# Exploring a minibinder for cytidylate kinase

The target is cytidylate kinase from *Methanosphaera stadtmanae*.

Target sequence: MIITIGGLAGTGTSTTAKTLSQEINIPFISAGDVFRQMAVENNMTLLEFSEFAEGNDNIDKALDKRQAEIANNSENLIVEGRISAFFVNADYRIWLKAPDNVRAERISYREDKSLDTVKQEIAERTASERKRYMEIHDIDIDNLDIYDLIINTDTFNIESTVNIIKKCIENKK

Starting binder: SKAEIAERLKDLYGEYRVAKAAGDKEKQEELLDQMLDLAAELRGVKLPEAQKNEFRKNKIFLLTFIIGALVNYFGDEFLDNQ

The predicted pose of the binder on its target:
């Protein structure tokens, strides 16, 4: 069983993937973990590799291809990543969302930044990321048609979110 | 405890990097197998032997899972302090 969990920053995708992984006994990886391993392979720090990737769109494409390869060679895997659902041949594609103010508050607390700073960064970053996904990958991140289940993580806490996903995978399409 | 598992996994990863630099492939394979067990335990998953064999067949998958477990516990600073 292959499951993807995606969402914008501050929607709880990492915590959801981790908790679901433990409760259904399926390992997880993230797009971030693949990127970190790629940095190690290139003998670079994470910062150095991030700067290198900014100058080379092929790194983003290699990251996506590698996620797909890992999933294609696994019987059971959870792949956590913002756009992983577009590259991974998954049985269930899940999107997490939360209101922008809730996302900003979560990020502000985690990163120890003022809420106003985070709100500005989110607005600029969301616009830039939407453009980049379209230009590099031909992906409209606002089109949620690919996803089987969409959950608002402000309405549903971590336990409820994971229980909803478990119920989803117990029920055949 | 999770702290003891994480510290042991960190120590084995250090040994793995030394073995890799030395070109000791047999030691690399032994360390990777031990690290897989600890990474799974740290993540709170029980990997069936069939799934462990999937990871063993592709070192990229194995190292990605191990790195993920280490960074999840220690943070990204772990990678920069090697």
């Amino acid at each position: 069983m292959i499951i993807t969990i995606g969402g914008l920053a501050g929607t709880g995708t990492s915590t959801t993937a981790k908790t679901l992984s433990q409760e259904i006994n399926i390992p997880f990886i993230s797009a971030g973990d693949v990127f970190r391993q790629m940095a190690v392979e290139n003998n670079m720090t994470l910062l150095e590799f991030s700067e290198f990737a900014e100058g080379n769109d092929n790194i983003d494409k290699a990251l996506d291809k590698r996620q797909a390869e890992i999933a294609n060679n696994s019987e059971n895997l959870i792949v956590e990543g913002r756009i992983s659902a577009f590259f991974v041949n998954a049985d269930y594609r899940i999107w997490l969302k939360a209101p922008d103010n809730v996302r900003a508050e979560r990020i502000s607390y985690r990163e120890d930044k003022s809420l106003d700073t985070v709100k500005q960064e989110i607005a600029e970053r969301t616009a830039s990321e939407r453009k980049r996904y379209m230009e590099i990958h031909d992906i409209d991140i606002d089109n949620l048609d690919i996803y089987d289940l969409i959950i608002n993580t402000d309405t549903f806490n971590i336990e409820s979110t994971v229980n909803i996903i478990k119920k989803c995978i117990e029920n055949k399409k | 405890s999770k702290a003891e598992i994480a510290e042991r996994l960190k120590d084995l990863y250090g040994e793995y990097r030394v073995a890799k630099a030395a070109g000791d492939k047999e030691k690399q394979e032994e360390l990777l197998d031990q690290m897989l067990d600890l990474a799974a335990e740290l993540r709170g998953v029980k990997l069936p032997e069939a799934q462990k064999n999937e990871f063993r067949k592709n070192k990229i998958f194995l190292l990605t899972f191990i790195i993920g477990a280490l960074v999840n516990y220690f943070g990204d600073e772990f990678l920069d302090n090697q």

All structures and binding outcomes here are computed, and none has been tested experimentally.

## T to L at position 64, V to E at 71

Binder T64 nestles against target I29, D33 and V34, while binder V71 meets target R36. Would these substitutions give a better binder?

No, predicted binding is far worse, so the starting design remains the parent. No reliable pose emerges, but leucine may crowd a spot that fits the smaller threonine.

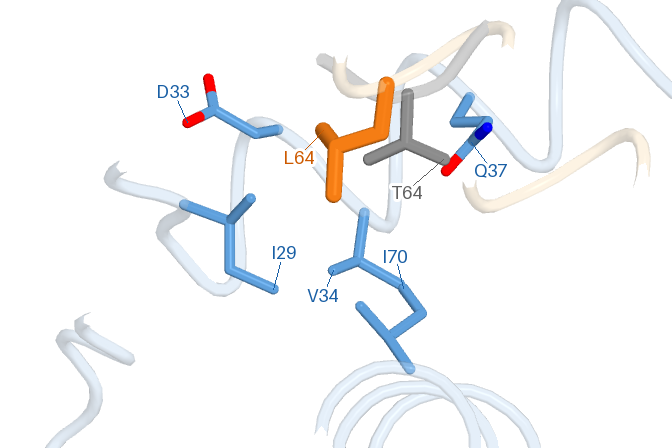
T to L at position 64, with the old side chain gray, the new one orange, and target residues including I29, D33 and V34 blue. Only one of the repeated predictions is pictured each time, with dashes for its possible hydrogen bonds; a bond that most other predictions lack is treated as absent in the text.

## R to M at position 17, T to Y at 64, L to K at 79

Binder R17 has no steady partner, T64 sits against target I29, D33 and V34, and binder L79 touches target R36. How does this variant compare with the parent?

It falls far short in predicted affinity and is dropped. There is no dependable pose to inspect, though bulk at position 64 is again a suspect.

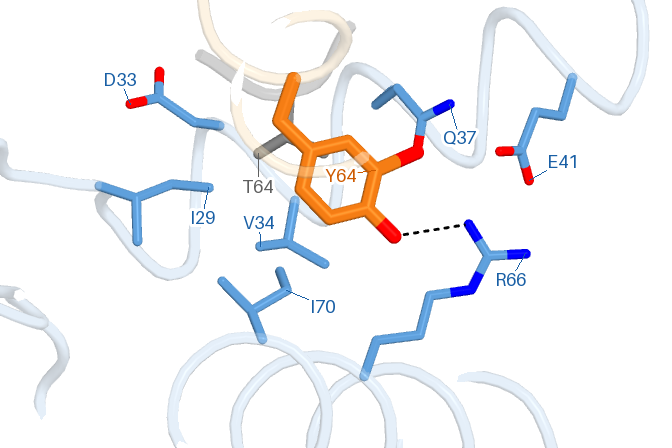
T to Y at position 64, with target I29, D33 and V34.

## V to H at position 45, Q to H at 51, G to Y at 68

Binder V45 skims the target around N25, and binder G68 grazes target D33. The binder's Q51 touches target P27 and hydrogen-bonds to the N76 backbone. Do the substitutions weaken or strengthen association?

They weaken it greatly in the prediction, and the parent stays. The pose is uncertain, but tyrosine may not fit where glycine allowed a close approach.

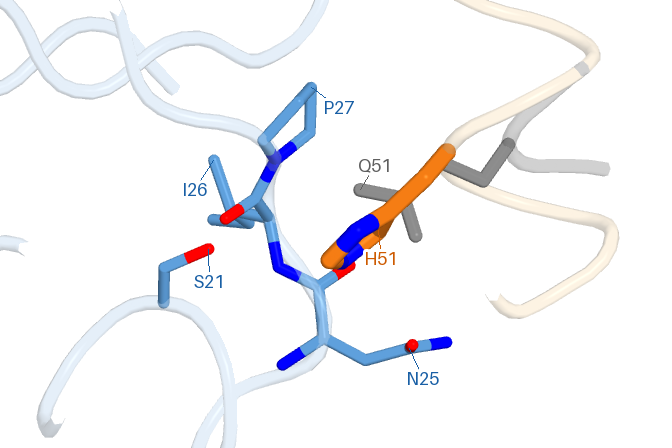
Q to H at position 51, with target N25 and P27 and the old binder overlaid on the new pose.

## Q to F at position 51, F to L at 61, V to S at 71

Binder Q51, F61 and V71 rest on target P27, I70 and R36, respectively. Is this variant a better binder to order?

No, it is predicted to be worse and is set aside. Binder L61 reaches target I29, I70 and L77, but binder F51 loses the hydrogen bond to target N76's backbone, and serine only brushes R36. Those losses may outweigh the new packing.

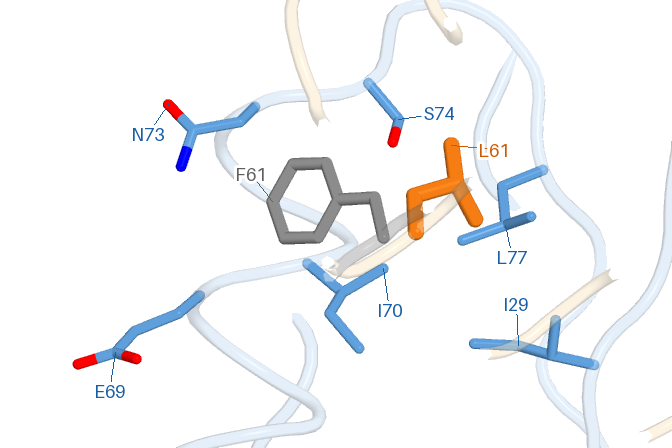
F to L at position 61, with target I29, I70 and L77.

## V to Y at position 45, K to E at 46, L to M at 63

Binder V45 grazes target N25, binder K46 makes a backbone hydrogen bond to it, and binder L63 leans on target Q37. How does affinity compare after substitution?

Computed affinity falls short, so the parent stays. Tyrosine settles against target N25 and P27, but binder L47 and F55 lose P27, and methionine hardly reaches target Q37. The ring may displace useful packing.

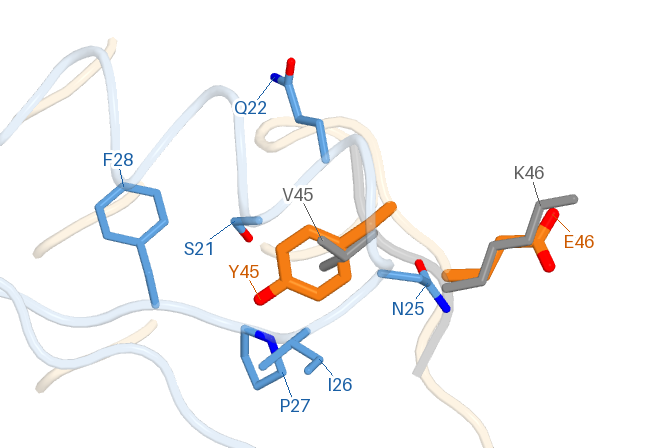
V to Y at position 45 and K to E at 46, with target N25 and P27.

## V to L at position 45, E to V at 54, I to Q at 67

Binder V45 and I67 make only glancing contacts, while E54 touches target S74 and hydrogen-bonds to the E75 backbone. Does this trial weaken or strengthen binding?

Neither, by prediction, and it is not kept. Leucine meets target N25 and P27, and glutamine bonds to target D33's backbone. Contacts fade at binder positions 43, 47 and 54, perhaps cancelling the gains.

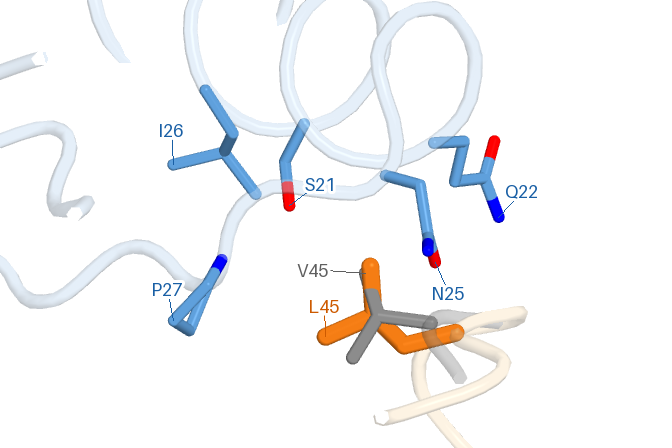
V to L at position 45, with target N25 and P27.

## R to V at position 43, V to Q at 45, F to H at 61

Binder R43 engages target Q22 and F28 and forms a salt bridge with D33. Binder V45 skims the surface, and F61 rests on target I70. Would this combination bind better?

No, it is predicted to bind far worse and is discarded. Without a trustworthy pose the cause is unclear, though polar histidine may suit the hydrophobic I70 patch poorly.

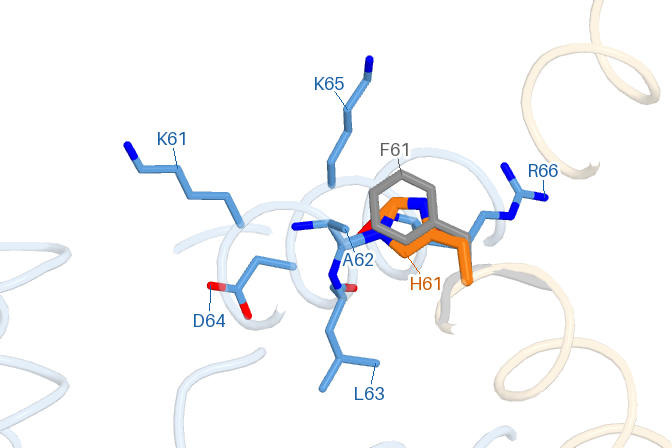
F to H at position 61, with target K61 through R66 and the old binder overlaid on the new pose.

## M to L at position 35, K to N at 46, N to S at 72

Binder M35 has no steady target contact, while K46 and N72 hydrogen-bond to target N25 and K18, respectively. How does this variant measure up?

It outperforms the parent in predicted affinity and replaces it. Binder N46 keeps the backbone bond, while L35 and S72 make no lasting contact. The contacts do not explain the gain.

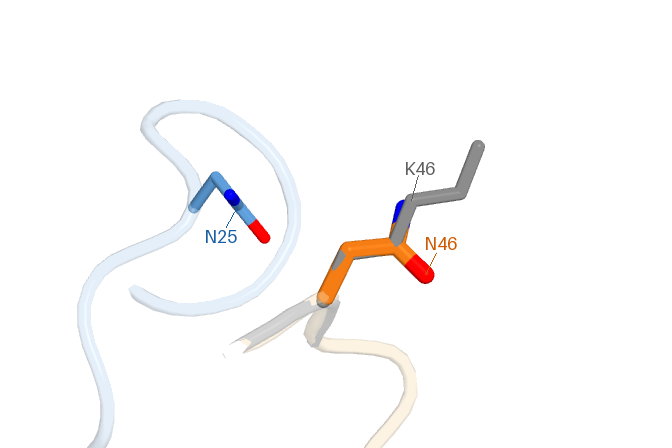
K to N at position 46, with target N25.

## L to A at position 38, F to Y at 65

Binder L38 lacks a steady partner, and F65 lies against target P27. Is association weaker or stronger with these substitutions?

Slightly stronger in the model, making this the new parent. Tyrosine keeps the ring against proline. Binder V45 now meets target N25, and binder I67 meets target Q37 and V40, suggesting a subtly closer fit.

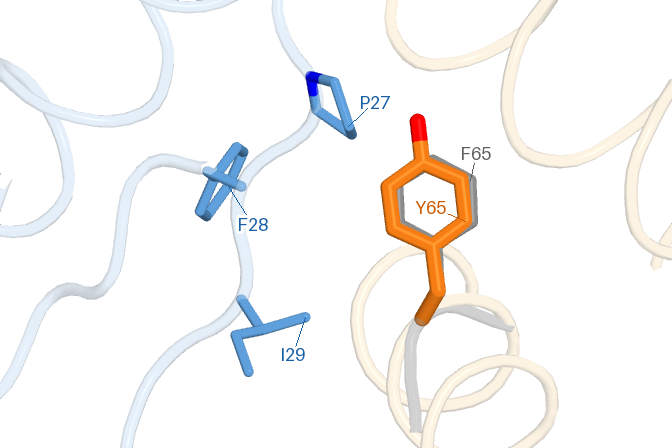
F to Y at position 65, with target P27, F28 and I29.

## R to Q at position 43, L to F at 47, Y to F at 65

Binder R43 engages target Q22, F28 and D33, while binder L47 and Y65 share target P27. Would ordering this variant be an upgrade?

No, predicted binding is equivalent, and the parent stays. Glutamine keeps only the backbone bond to target Q22. Binder F65 loosens, while F47 and F61 touch target P27. Arginine's salt bridge may be dispensable.

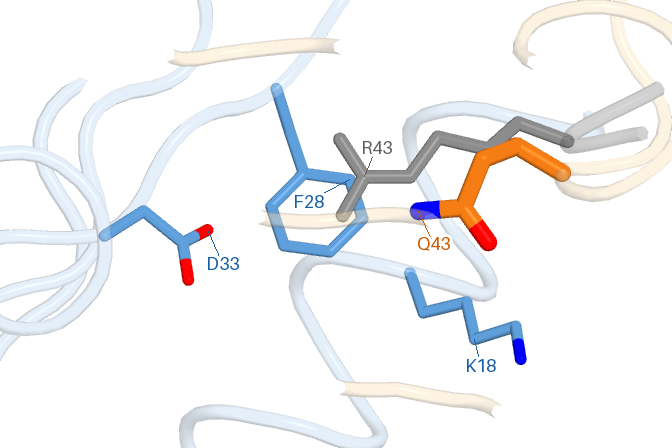
R to Q at position 43, with target K18, F28 and D33.

## N to Y at position 46, L to N at 63

Binder N46 makes a backbone bond to target N25, and binder L63 touches target Q37. How does this pair compare with the parent?

It falls far short in modeled affinity and is dropped. The pose shifts: tyrosine's backbone bond goes to target Q22, and asparagine scarcely reaches Q37. Either substitution could have unseated the binder.

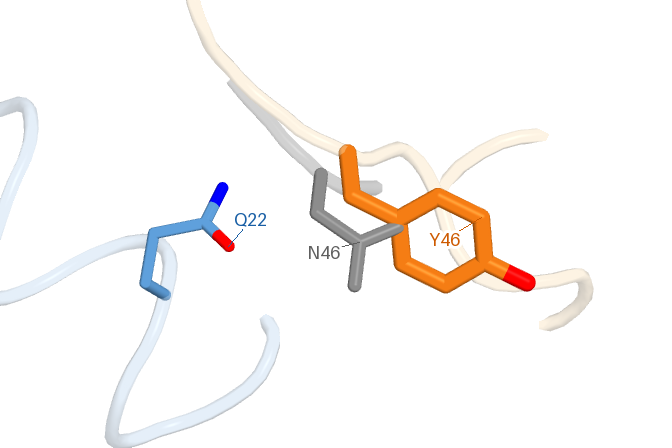
N to Y at position 46, with target Q22 and the old binder overlaid on the new pose.

## R to E at position 43, V to T at 71, D to E at 80

Binder R43 pairs with target D33, binder V71 touches target R36, and binder D80 bonds to target L46's backbone. Do these changes weaken or strengthen association?

Neither is predicted, so the parent stays. Binder E43 retains just the backbone bond to target Q22, threonine still meets R36, and binder E80 disengages. Again, the salt bridge looks optional.

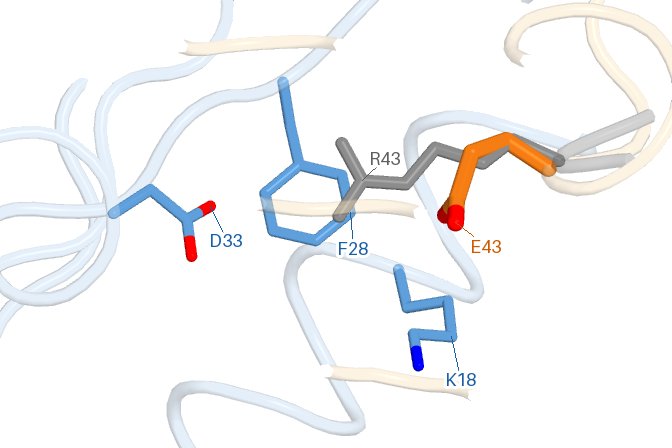
R to E at position 43, with target K18, F28 and D33.

## R to Q at position 43, P to T at 48, I to T at 60

Binder R43 contacts target Q22, F28 and D33. Binder P48 has no steady partner, and I60 leans on target R66. Would this make a better binder?

Yes, slightly better by prediction, and it becomes the parent. Contacts with target Q22 and R66 persist, while binder Q51 moves its hydrogen bond from target N76 to N25. Threonine may suit R66's polar surroundings, but no substitution can be credited alone.

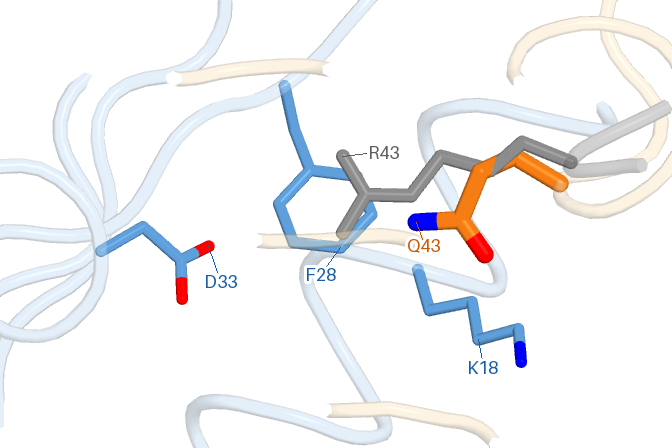
R to Q at position 43, with target K18, F28 and D33.

## Q to E at position 43, S to K at 72

Binder Q43 makes the backbone bond to target Q22, and in this parent binder S72 hydrogen-bonds to target K18. How does the charged version compare?

It falls short in predicted affinity and is not kept. Lysine trades the K18 bond for contact with target F28 and a salt bridge to D33. That pairing may not repay the cost of stripping water from the charges.

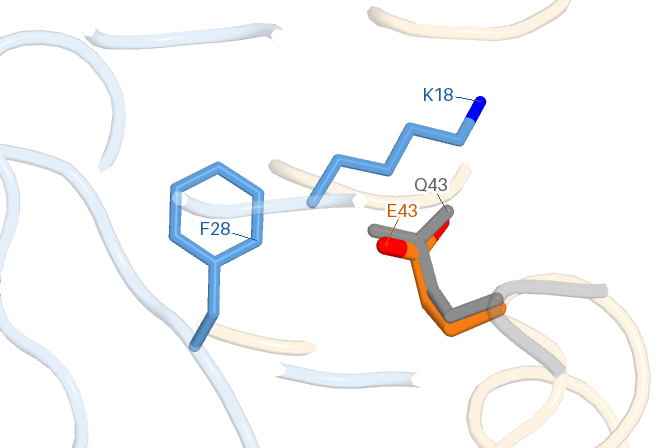
Q to E at position 43, with target K18 and F28.

## E to D at position 54, S to E at 72, D to F at 80

Binder E54, S72 and D80 hydrogen-bond to target E75, K18 and L46, respectively. Does replacing them loosen or tighten binding?

Neither, in the model, and the parent stays. Binder E72 forms a salt bridge with target K18, and phenylalanine spreads across target R36, A39, V40, T45 and L46. Losing the L46 hydrogen bond and binder L79's packing may offset this.

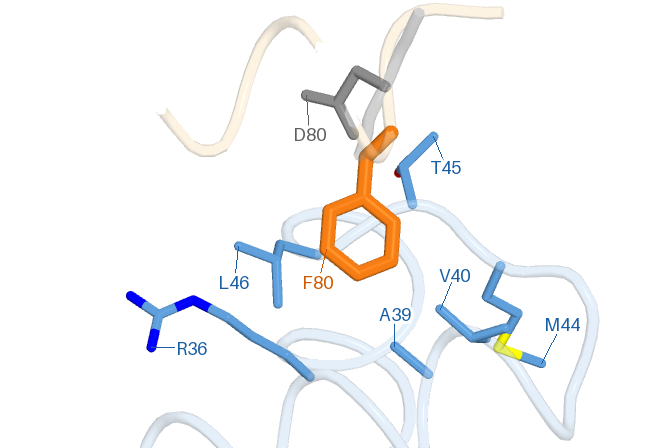
D to F at position 80, with target R36, V40 and L46.

## Q to W at position 43, L to F at 47, G to R at 68

Binder Q43 and L47 contact target Q22 and P27, respectively, while binder G68 just brushes target D33. Would these larger side chains give a better binder?

No, a far worse one is predicted, and it is discarded. Arginine pairs with target D33 and tryptophan reaches K18, but binder E54 and L63 lose packing. Bulk at position 68 may wedge the surfaces apart.

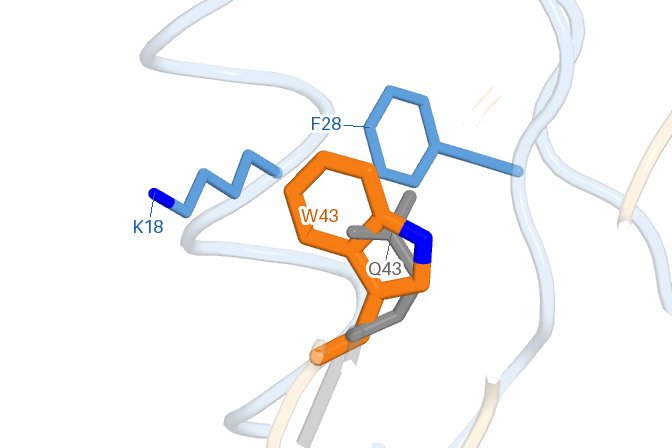
Q to W at position 43, with target K18 and F28.

## V to Y at position 45, L to M at 63, Y to F at 65

Binder V45, L63 and Y65 touch target N25, Q37 and P27, respectively. Where does this variant stand against the parent?

Its expected affinity is lower, so the parent stays. Binder Y45 bonds to target S21 and covers P27, which binder L47 loses, as in the earlier trial with Y45 and M63. Yet that loss was tolerated with L45, so it is an incomplete explanation.

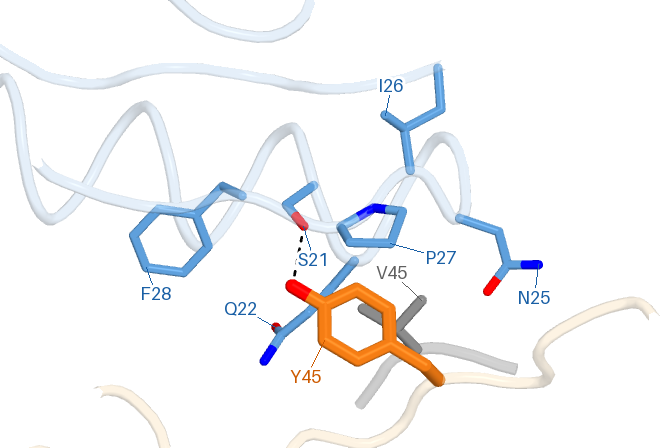
V to Y at position 45, with target S21 and P27.

## E to D at position 54, T to P at 60, D to E at 80

Binder E54 and D80 bond to the backbones of target E75 and L46, and binder T60 touches target R66. Does this trial weaken or strengthen association?

It is predicted to do neither, leaving the parent in place. Both hydrogen bonds survive, perhaps enough to hold the fit although proline only grazes target R66.

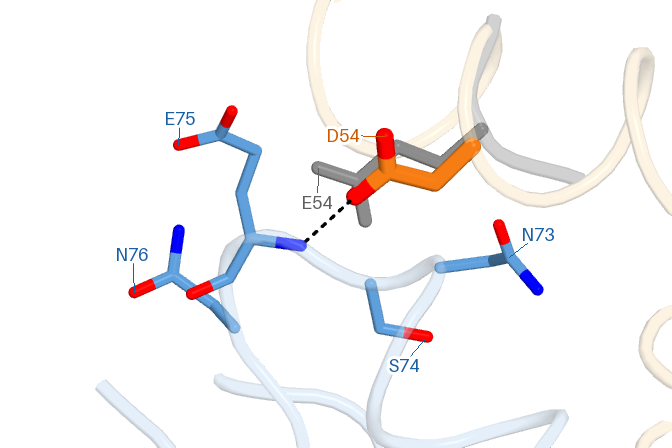
E to D at position 54, with target S74 and E75.

## What this target wants

The best design comes from the thirteenth trial and is predicted to bind far better than the start. It carries L35, A38, Q43, N46, T48, T60, Y65 and S72.

Final binder: SKAEIAERLKDLYGEYRVAKAAGDKEKQEELLDQLLDAAAELQGVNLTEAQKNEFRKNKTFLLTYIIGALVSYFGDEFLDNQ

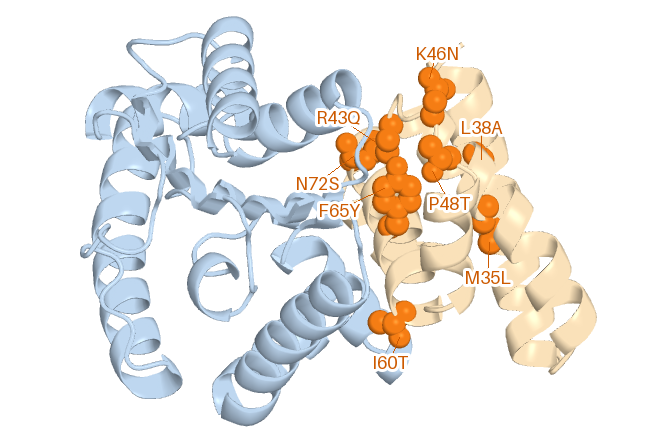
The final complex, with the target pale blue, the binder pale orange and substituted side chains as orange spheres.

Substitutions always came in groups, so individual preferences are inferences. Along the binder's fourth helix, the predictions favor compact T64 and G68 near target D33, hydrophobic F61 against target I29, I70 and L77, leucine at 63 against target Q37, and an aromatic ring at 65 against target P27.

Binder L47 and F55 add nonpolar packing around that proline, while N46 and Q51 hydrogen-bond to target N25. Binder I67, V71 and L79 surround target R36, whose charge is met by binder D76. Binder positions 43, 54, 60 and 80 tolerate some variety.

The predictions disfavor variants with bulk at binder position 64 or 68, tyrosine at 45 or 46, or replacements for Q51, F61 or L63. They favor preserving the close fit over adding salt bridges.